Client: My target is a LacI/GalR-like sensor domain-containing transcriptional regulator from Salmonella, and my binder is a nanobody, both numbered sequentially rather than by an antibody scheme.

Target: MVSGKLIEGIISIDEISLTPNLDILSNSIPWILCGEKSEHEHFSSVCIDDEKATYFIVKKLIETGKKIALINHDTKLSYAKKRQPGFERALSEDNINSNNIVYVKAHSFHDGAEALAEICSKPSMPDAIIAASDILAIGAMHQAKKMGINIPEELSIIGFDNIPIAKMLSPQLSTIHQPAEKIGEIALKILDDKINFPEKPSQAVILEWQFMERGTN

Starting nanobody: QVQLVESGGGLVQPGGSLRLSCAASGFTVGDALMTWVRQAPGKGPEWIADIYGGGSVLRDDSTKGRFTISRDNAKNTLYLQMTSLKPEDTALYYCTAVATPLGSSESPRPYRGPGTQVTVSS

Computed backbone of the complex, before any changes:
């Protein structure tokens, strides 16, 4: 009960659409976005630079001459919004069209498999895909294997997150490392600070990412 | 083992300057969220500044333009440069960190130093 002061703060994983009521609420108690960044100035956030990470991967693939597709989520989510601009900016700098994006509605293994099937049904097949998450990438890998597509020789697949399963696959999944435990601990620290120091301004903490080059790129 | 040790405090006249140091061991300062906090006698703690990566956030009221947070990764040390000091800046100043111990697979944890006293008086 926020108006009754039973809640001292909120940590959320998803970006919430701001309405006048939520704007008033976000001014009343500390609210920390974990793994995402909001455009709303009253929220603090802890995340990586998603746009820069995606930009880096796309540039790396362009250097090897590959045609690239993106498997992305609905653009309502903050990290989806940031990863697509990095994809588009990298391609635009090399005068390559950035229209090869498949959108999925959820974050499931099945959605990744369906996205790959959709990509393969098109007349112009890419040489590489970047999936917005490891789970989507793994679904895509599964579908590719079912279709007899060799990874990485015929199709490179790059995920995002570096979940533990990424190292357990054959080939092991190339991906972007997000330091999830550090993100969580820093979010808790910022929440605690905002509770104890109400005058502390909202902040966006950007953590380091790392490209985990494995067997799928 | 993680350790934070502050130094550089002392007695200073109004208008003076001090540079506080927070020497860290057992983790890498460049990989941690580092914070300066102060606590004046009879008052609750006050946040001053954070630094992580290339960014910093400073308290925007009475310290604006007078305090600067920085770090030296080669010396593994956090700094607070204070200028134009006022009697109301008198407090115990301490650093905190959210860090992972070197050589550990443990989750990051919060740490706090014992602090250094700053007294601004004529």
């Amino acid at each position: 009960m926020v108006s009754g002061k039973l809640i001292e703060g909120i940590i959320s994983i998803d970006e919430i659409s701001l309405t006048p009521n939520l704007d008033i609420l976000s001014n009343s108690i500390p609210w920390i976005l974990c793994g995402e960044k909001s455009e709303h100035e009253h929220f603090s956030s802890v995340c990586i630079d998603d746009e820069k990470a995606t930009y880096f991967i796309v540039k790396k693939l362009i250097e090897t001459g590959k045609k690239i597709a993106l498997i992305n989520h609905d653009t309502k989510l903050s990290y989806a919004k940031k990863r697509q601009p990095g994809f588009e900016r990298a391609l635009s700098e090399d005068n390559i069209n950035s229209n090869n994006i498949v959108y999925v509605k959820a974050h499931s293994f099945h959605d990744g498999a369906e996205a790959l099937a959709e990509i393969c049904s098109k007349p112009s097949m890419p040489d590489a895909i970047i999936a917005a998450s490891d789970i989507l990438a793994i679904g895509a890998m599964h579908q590719a294997k079912k279709m007899g597509i060799n990874i990485p020789e015929e199709l490179s697949i790059i995920g995002f997150d570096n979940i533990p399963i990424a190292k357990m696959l054959s080939p092991q999944l190339s991906t972007i490392h997000q330091p999830a435990e550090k993100i969580g601990e820093i979010a808790l620290k910022i929440l605690d600070d905002k509770i104890n120091f109400p005058e502390k301004p909202s902040q966006a903490v950007i953590l380091e990412w790392q490209f985990m080059e494995r067997g799928t790129n | 083992q993680v350790q934070l040790v502050e130094s550089g405090g002392g007695l200073v006249q109004p208008g003076g300057s001090l540079r506080l140091s927070c020497a860290a061991s057992g983790f890498t300062v460049g990989d941690a969220l580092m914070t300066w906090v102060r606590q004046a006698p009879g008052k609750g703690p006050e946040w001053i500044a954070d630094i992580y990566g290339g960014g910093s956030v400073l308290r925007d009221d009475s310290t604006k333009g007078r305090f600067t947070i920085s770090r030296d990764n080669a010396k593994n040390t956090l700094y607070l440069q204070m200028t134009s000091l006022k009697p109301e800046d008198t407090a115990l100043y301490y650093c905190t960190a959210v860090a992972t111990p070197l050589g550990s697979s443990e989750s990051p944890r919060p740490y706090r130093g014992p602090g250094t006293q700053v007294t601004v008086s004529s």

How does it sit?

Consultant: It has no reliable placement on the target. All structures and binding effects here are computed, not measured. Each variant is made from the running best and compared with it, beginning with this design.

Client: What does P108N in CDR3 do?

Consultant: Computed binding goes down. Neither version has a dependable pose, so contacts cannot explain why. The start remains the running best.

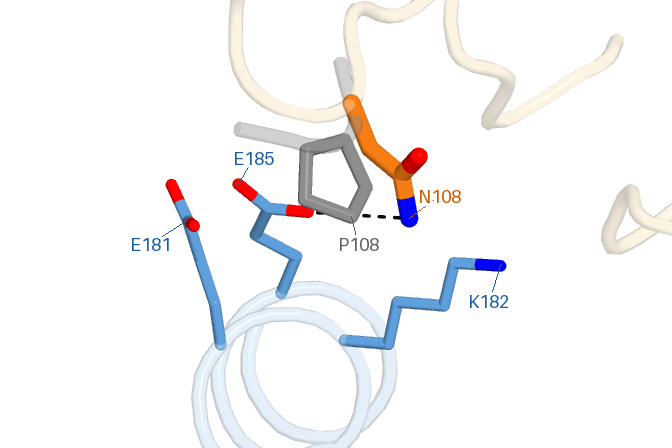
P108N with target E181, K182 and E185, showing the old side chain in gray, the new in orange and target residues in blue. Each close-up shows one of several predicted models, with close polar atoms joined by dashes; the text goes by what most predictions agree on, which may be fewer bonds.

Client: And G53P in CDR2 with P110I in CDR3?

Consultant: The pair is expected to enhance affinity, and both carry forward. The nanobody now adopts a defined pose, with its I110 against L188 and D192 on a target helix and its P53 grazing target K182. Isoleucine plausibly offers the leucine a good hydrophobic partner, while proline may stiffen CDR2, but neither mutation can be credited alone.

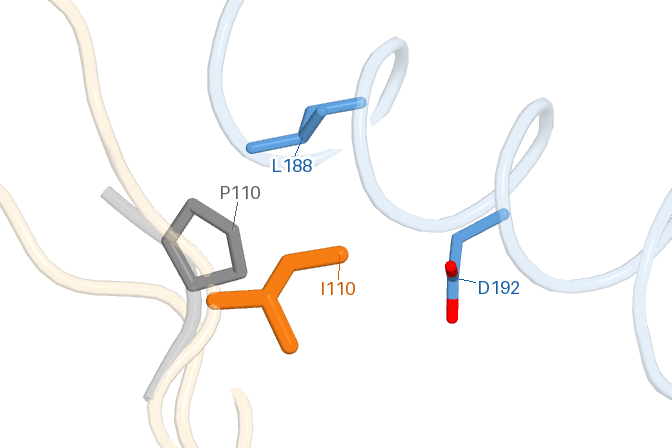
P110I with target L188 and D192, the two designs overlaid.

Client: What about D50N in CDR2 with S107G in CDR3?

Consultant: Computed binding drops sharply, and the pose becomes uncertain. Binder D50 forms salt bridges with target K189 and K200, despite the like-charged target D193 nearby, whereas binder S107 has no lasting contact. Losing the charge is the likelier cause, though this variant cannot separate the two.

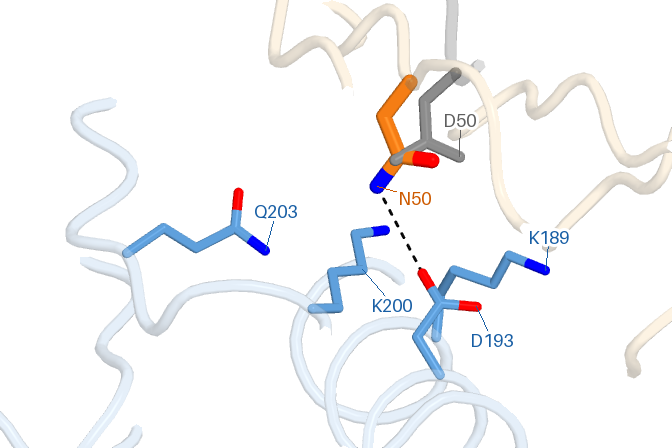
D50N with target K189, D193, K200 and Q203.

Client: How does P108V fare?

Consultant: It is expected to reduce affinity greatly. The proline rests against target E185, and with valine the nanobody has no clear placement. Since polar asparagine and nonpolar valine both lose here, proline's ring may be holding CDR3 in shape.

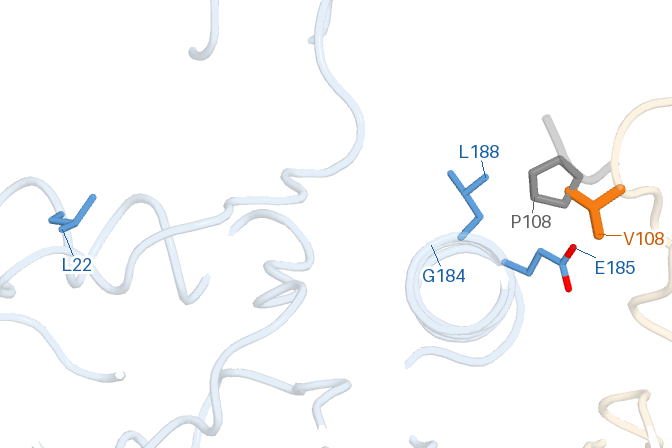
P108V with target L22, G184, E185 and L188.

Client: And T100N, also in CDR3?

Consultant: Computed binding goes down. The threonine hydrogen-bonds to target E185, while the variant cannot be placed reliably. Asparagine can donate hydrogen bonds too, so the exact reach of the hydroxyl probably matters.

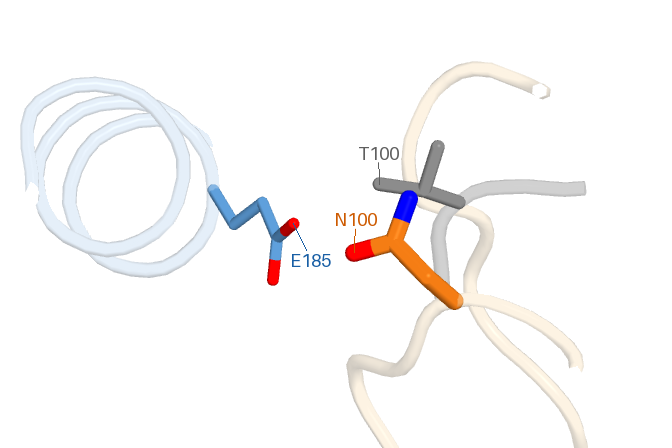
T100N with target E185.

Client: What happens with R109T in that loop?

Consultant: Predicted affinity is essentially unchanged, and the running best keeps R109. Arginine only brushes target L188 and threonine makes no persistent contact, suggesting that this side chain contributes little.

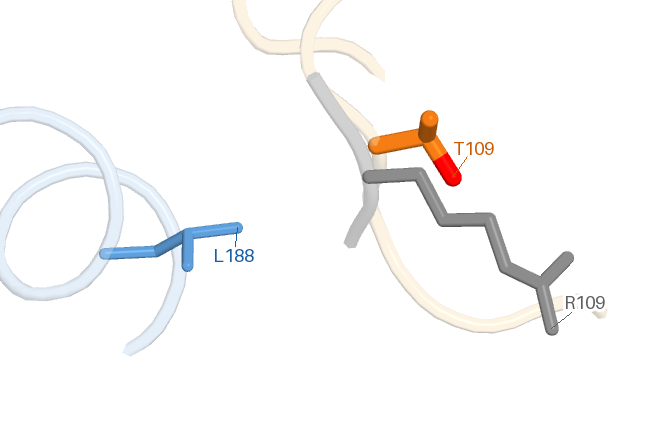
R109T with target L188.

Client: And S107G by itself?

Consultant: Computed binding goes up, making this the running best. Neither serine nor glycine steadily touches the target, but binder T35 in CDR1 gains a hydrogen bond to target K189. Glycine's backbone freedom may let the nanobody settle differently. This also points to D50N as the damaging half of the earlier pair.

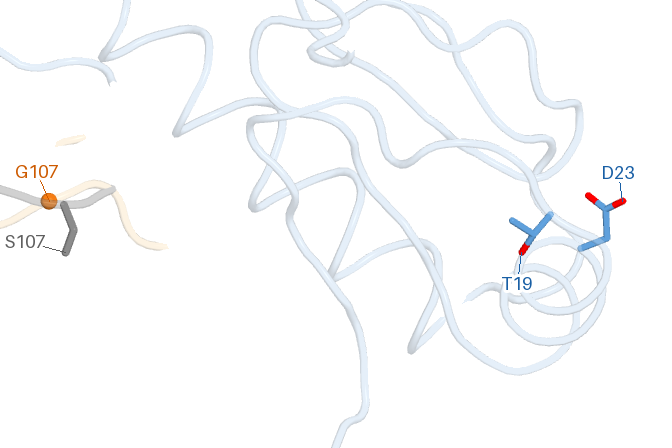
S107G with target T19 and D23.

Client: What does Y52R in CDR2 do?

Consultant: It is expected to reduce affinity. Both side chains hydrogen-bond to target Q203 and lie against target V205, so the contacts leave the loss unexplained. A flat ring may suit this strand better than a flexible, charged chain.

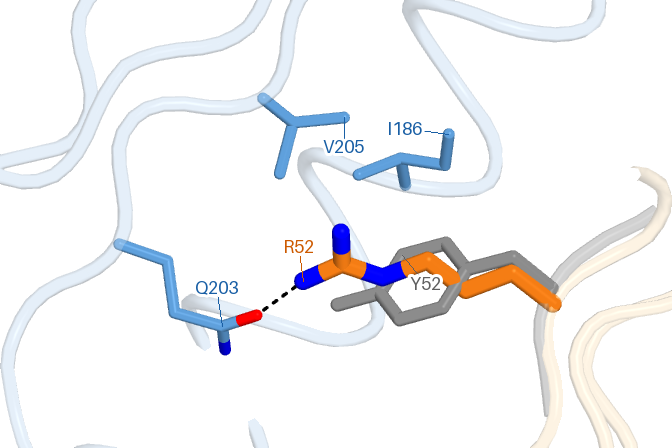
Y52R with target I186, Q203 and V205.

Client: How about L33F in CDR1?

Consultant: Computed binding falls steeply. The leucine sits against target K189, whose long hydrocarbon stem can partner nonpolar groups. With phenylalanine no trustworthy pose remains, perhaps because the rigid ring needs more room.

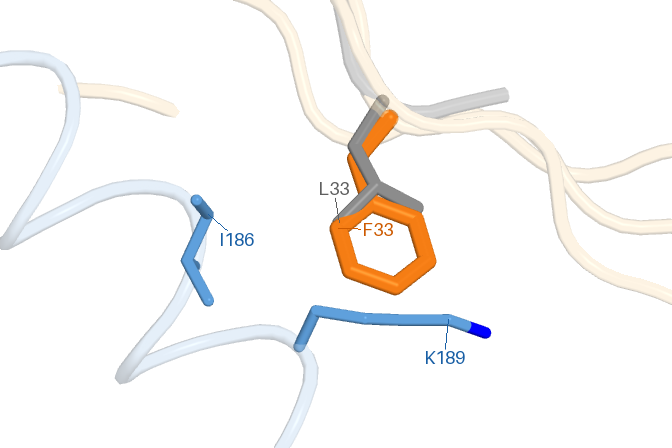
L33F with target I186 and K189.

Client: And V98W in CDR3?

Consultant: A large reduction in affinity is expected. The valine nestles against target E185 and K189, a helical turn apart. Tryptophan leaves the placement unresolved, and is probably too bulky to sit so near the helix.

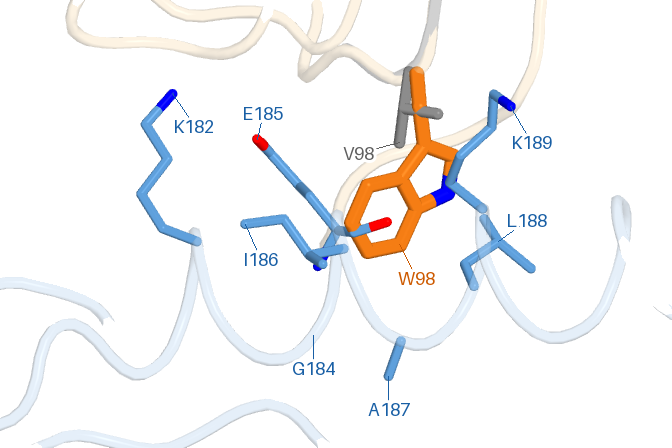
V98W with target residues including E185, L188 and K189, the two designs overlaid.

Client: What about L58F in CDR2 together with V98I?

Consultant: Computed binding goes far down, and the pose is no longer well defined. Binder L58 ordinarily meets target Q203, and binder V98 meets target E185 and K189. Both mutations add bulk at existing contacts, so either could be crowding the interface.

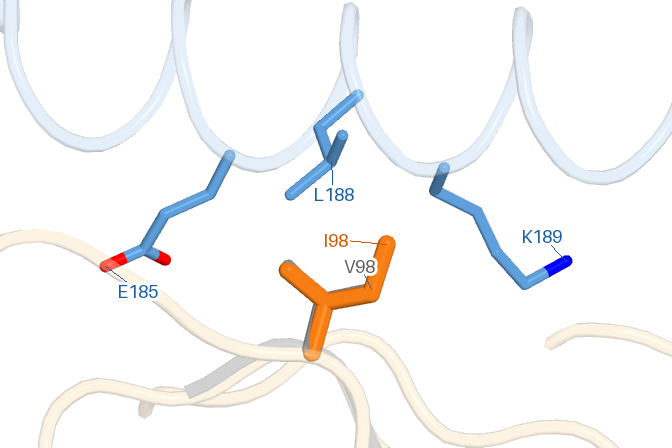
V98I with target E185, L188 and K189.

Client: How does P108Q compare?

Consultant: It is expected to reduce affinity severely. Proline's contact with target E185 gives way to an uncertain pose. Like asparagine and valine, glutamine lacks the ring that restrains the backbone, which fits a role for P108 in shaping the loop.

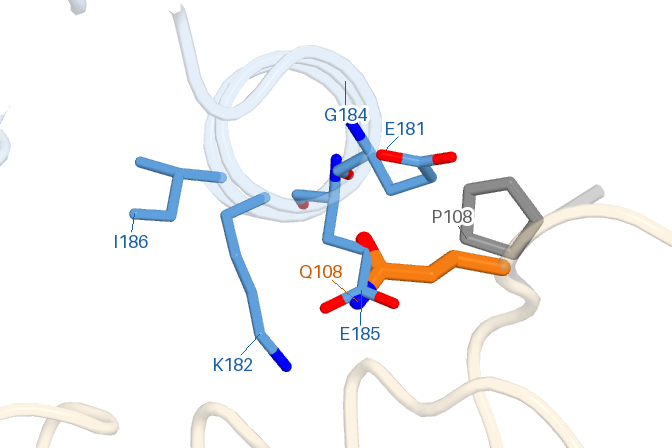
P108Q with target residues including E181 and E185, the two designs overlaid.

Client: And L33W with T35W, both in CDR1?

Consultant: Computed binding plunges, with no credible placement left. Both original residues touch target K189, and the threonine also hydrogen-bonds to it. The tryptophans remove that hydroxyl and likely overfill the space, though their separate shares are unknown.

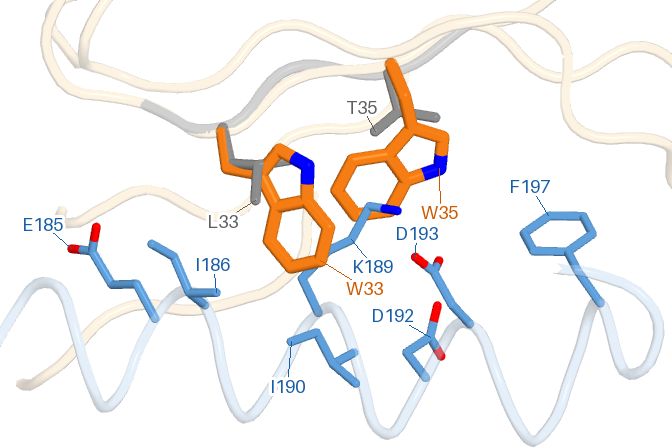
L33W and T35W with target residues including I186, K189 and D193, the two designs overlaid.

Client: What comes of L58H with R109M?

Consultant: Together they are expected to reduce affinity. Histidine keeps leucine's contact with target Q203 and adds a hydrogen bond to it, while methionine skims target L188 much as arginine does. The contacts do not explain the decline, but they show that an added hydrogen bond need not improve a design.

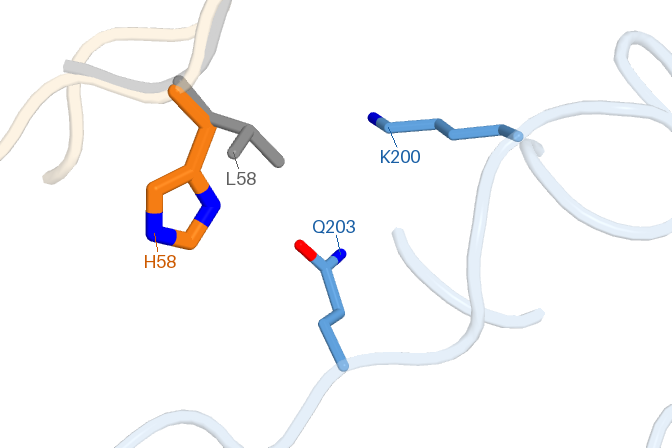
L58H with target K200 and Q203.

Client: And D50Y?

Consultant: Computed binding goes down heavily. Tyrosine cannot replace aspartate's salt bridges to target K189 and K200, and the nanobody loses its defined position. Bulk may contribute, but lost negative charge is what this variant shares with the one carrying D50N.

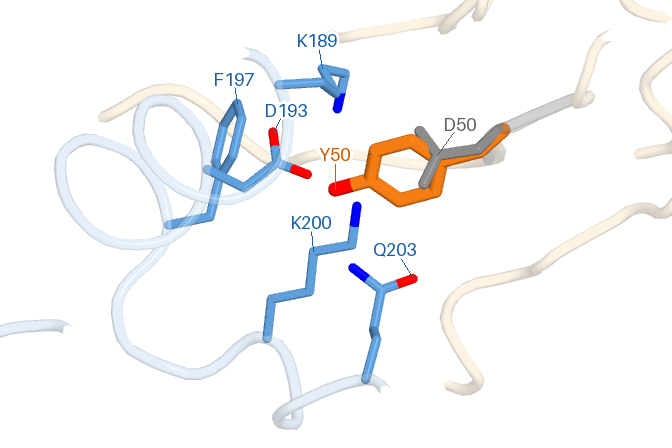
D50Y with target residues including K189, D193 and K200, the two designs overlaid.

Client: What does V98A do?

Consultant: It is expected to enhance affinity and becomes the running best. Alanine still touches target E185 and K189, while contacts shift elsewhere. Binder P53 now reaches target I186 and L207, and binder D31 trades a backbone hydrogen bond with target K182 for packing against it. Target K189 loses its salt bridge to binder D50 and its packing with binder T35, though the T35 hydrogen bond stays. A smaller side chain may let the nanobody reseat against the helix, consistent with the losses in variants carrying tryptophan or isoleucine here.

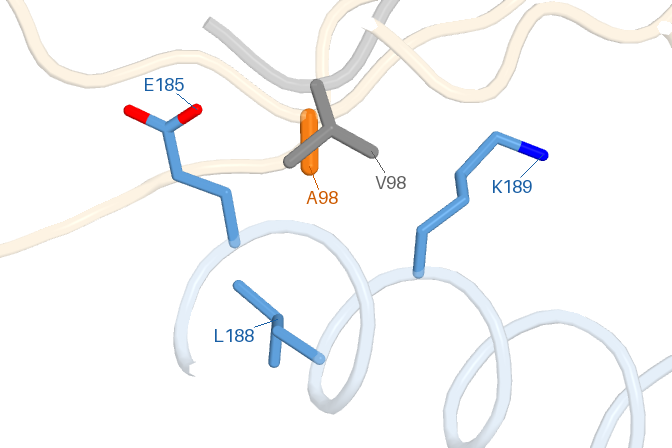
V98A with target E185, L188 and K189.

Client: Which design is best overall?

Consultant: The one carrying G53P, V98A, S107G and P110I. Its computed binding is far above the start's, and its modelled interface is moderately confident.

Final nanobody: QVQLVESGGGLVQPGGSLRLSCAASGFTVGDALMTWVRQAPGKGPEWIADIYPGGSVLRDDSTKGRFTISRDNAKNTLYLQMTSLKPEDTALYYCTAAATPLGSSEGPRIYRGPGTQVTVSS

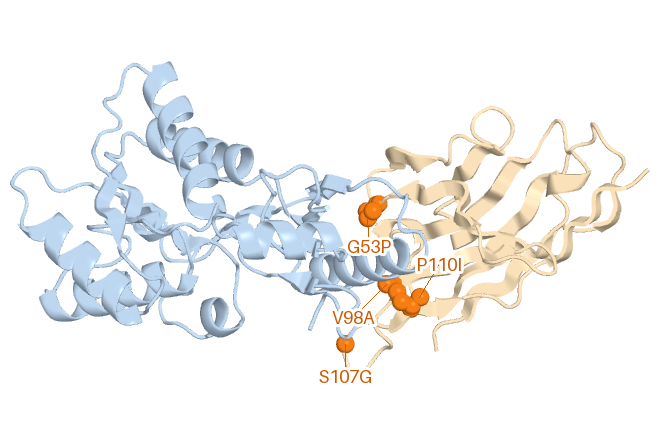
The whole final complex, with the target pale blue, the binder pale orange and side chains that differ from the start as orange spheres.

Client: So what does this target want from a binder?

Consultant: The predictions favor a close fit along the target helix from E181 to D193. Around target K189, that means modest binder side chains: leucine at 33, alanine at 98 and hydrogen-bonding threonine at 35, joined by T96. Binder T100 supplies hydrogen bonds to the target's acidic E181 and E185, while nonpolar P108 and I110 cover target L188. Glycine is favored at binder position 107, apparently for loop shape.

In CDR2, they favor a negative charge at 50 facing target K200, tyrosine at 52 on target Q203 and V205, proline at 53 against target I186 and L207, and probably leucine at 58 beside target P201 and Q203. The binder's framework V37, P45 and W47 give target F197 a hydrophobic surface, although no variant tests them.

The predictions argue against large aromatics at binder positions 33 and 98, and possibly 35, and against removing the charge at 50, replacing proline at 108, or using arginine at 52 or asparagine at 100.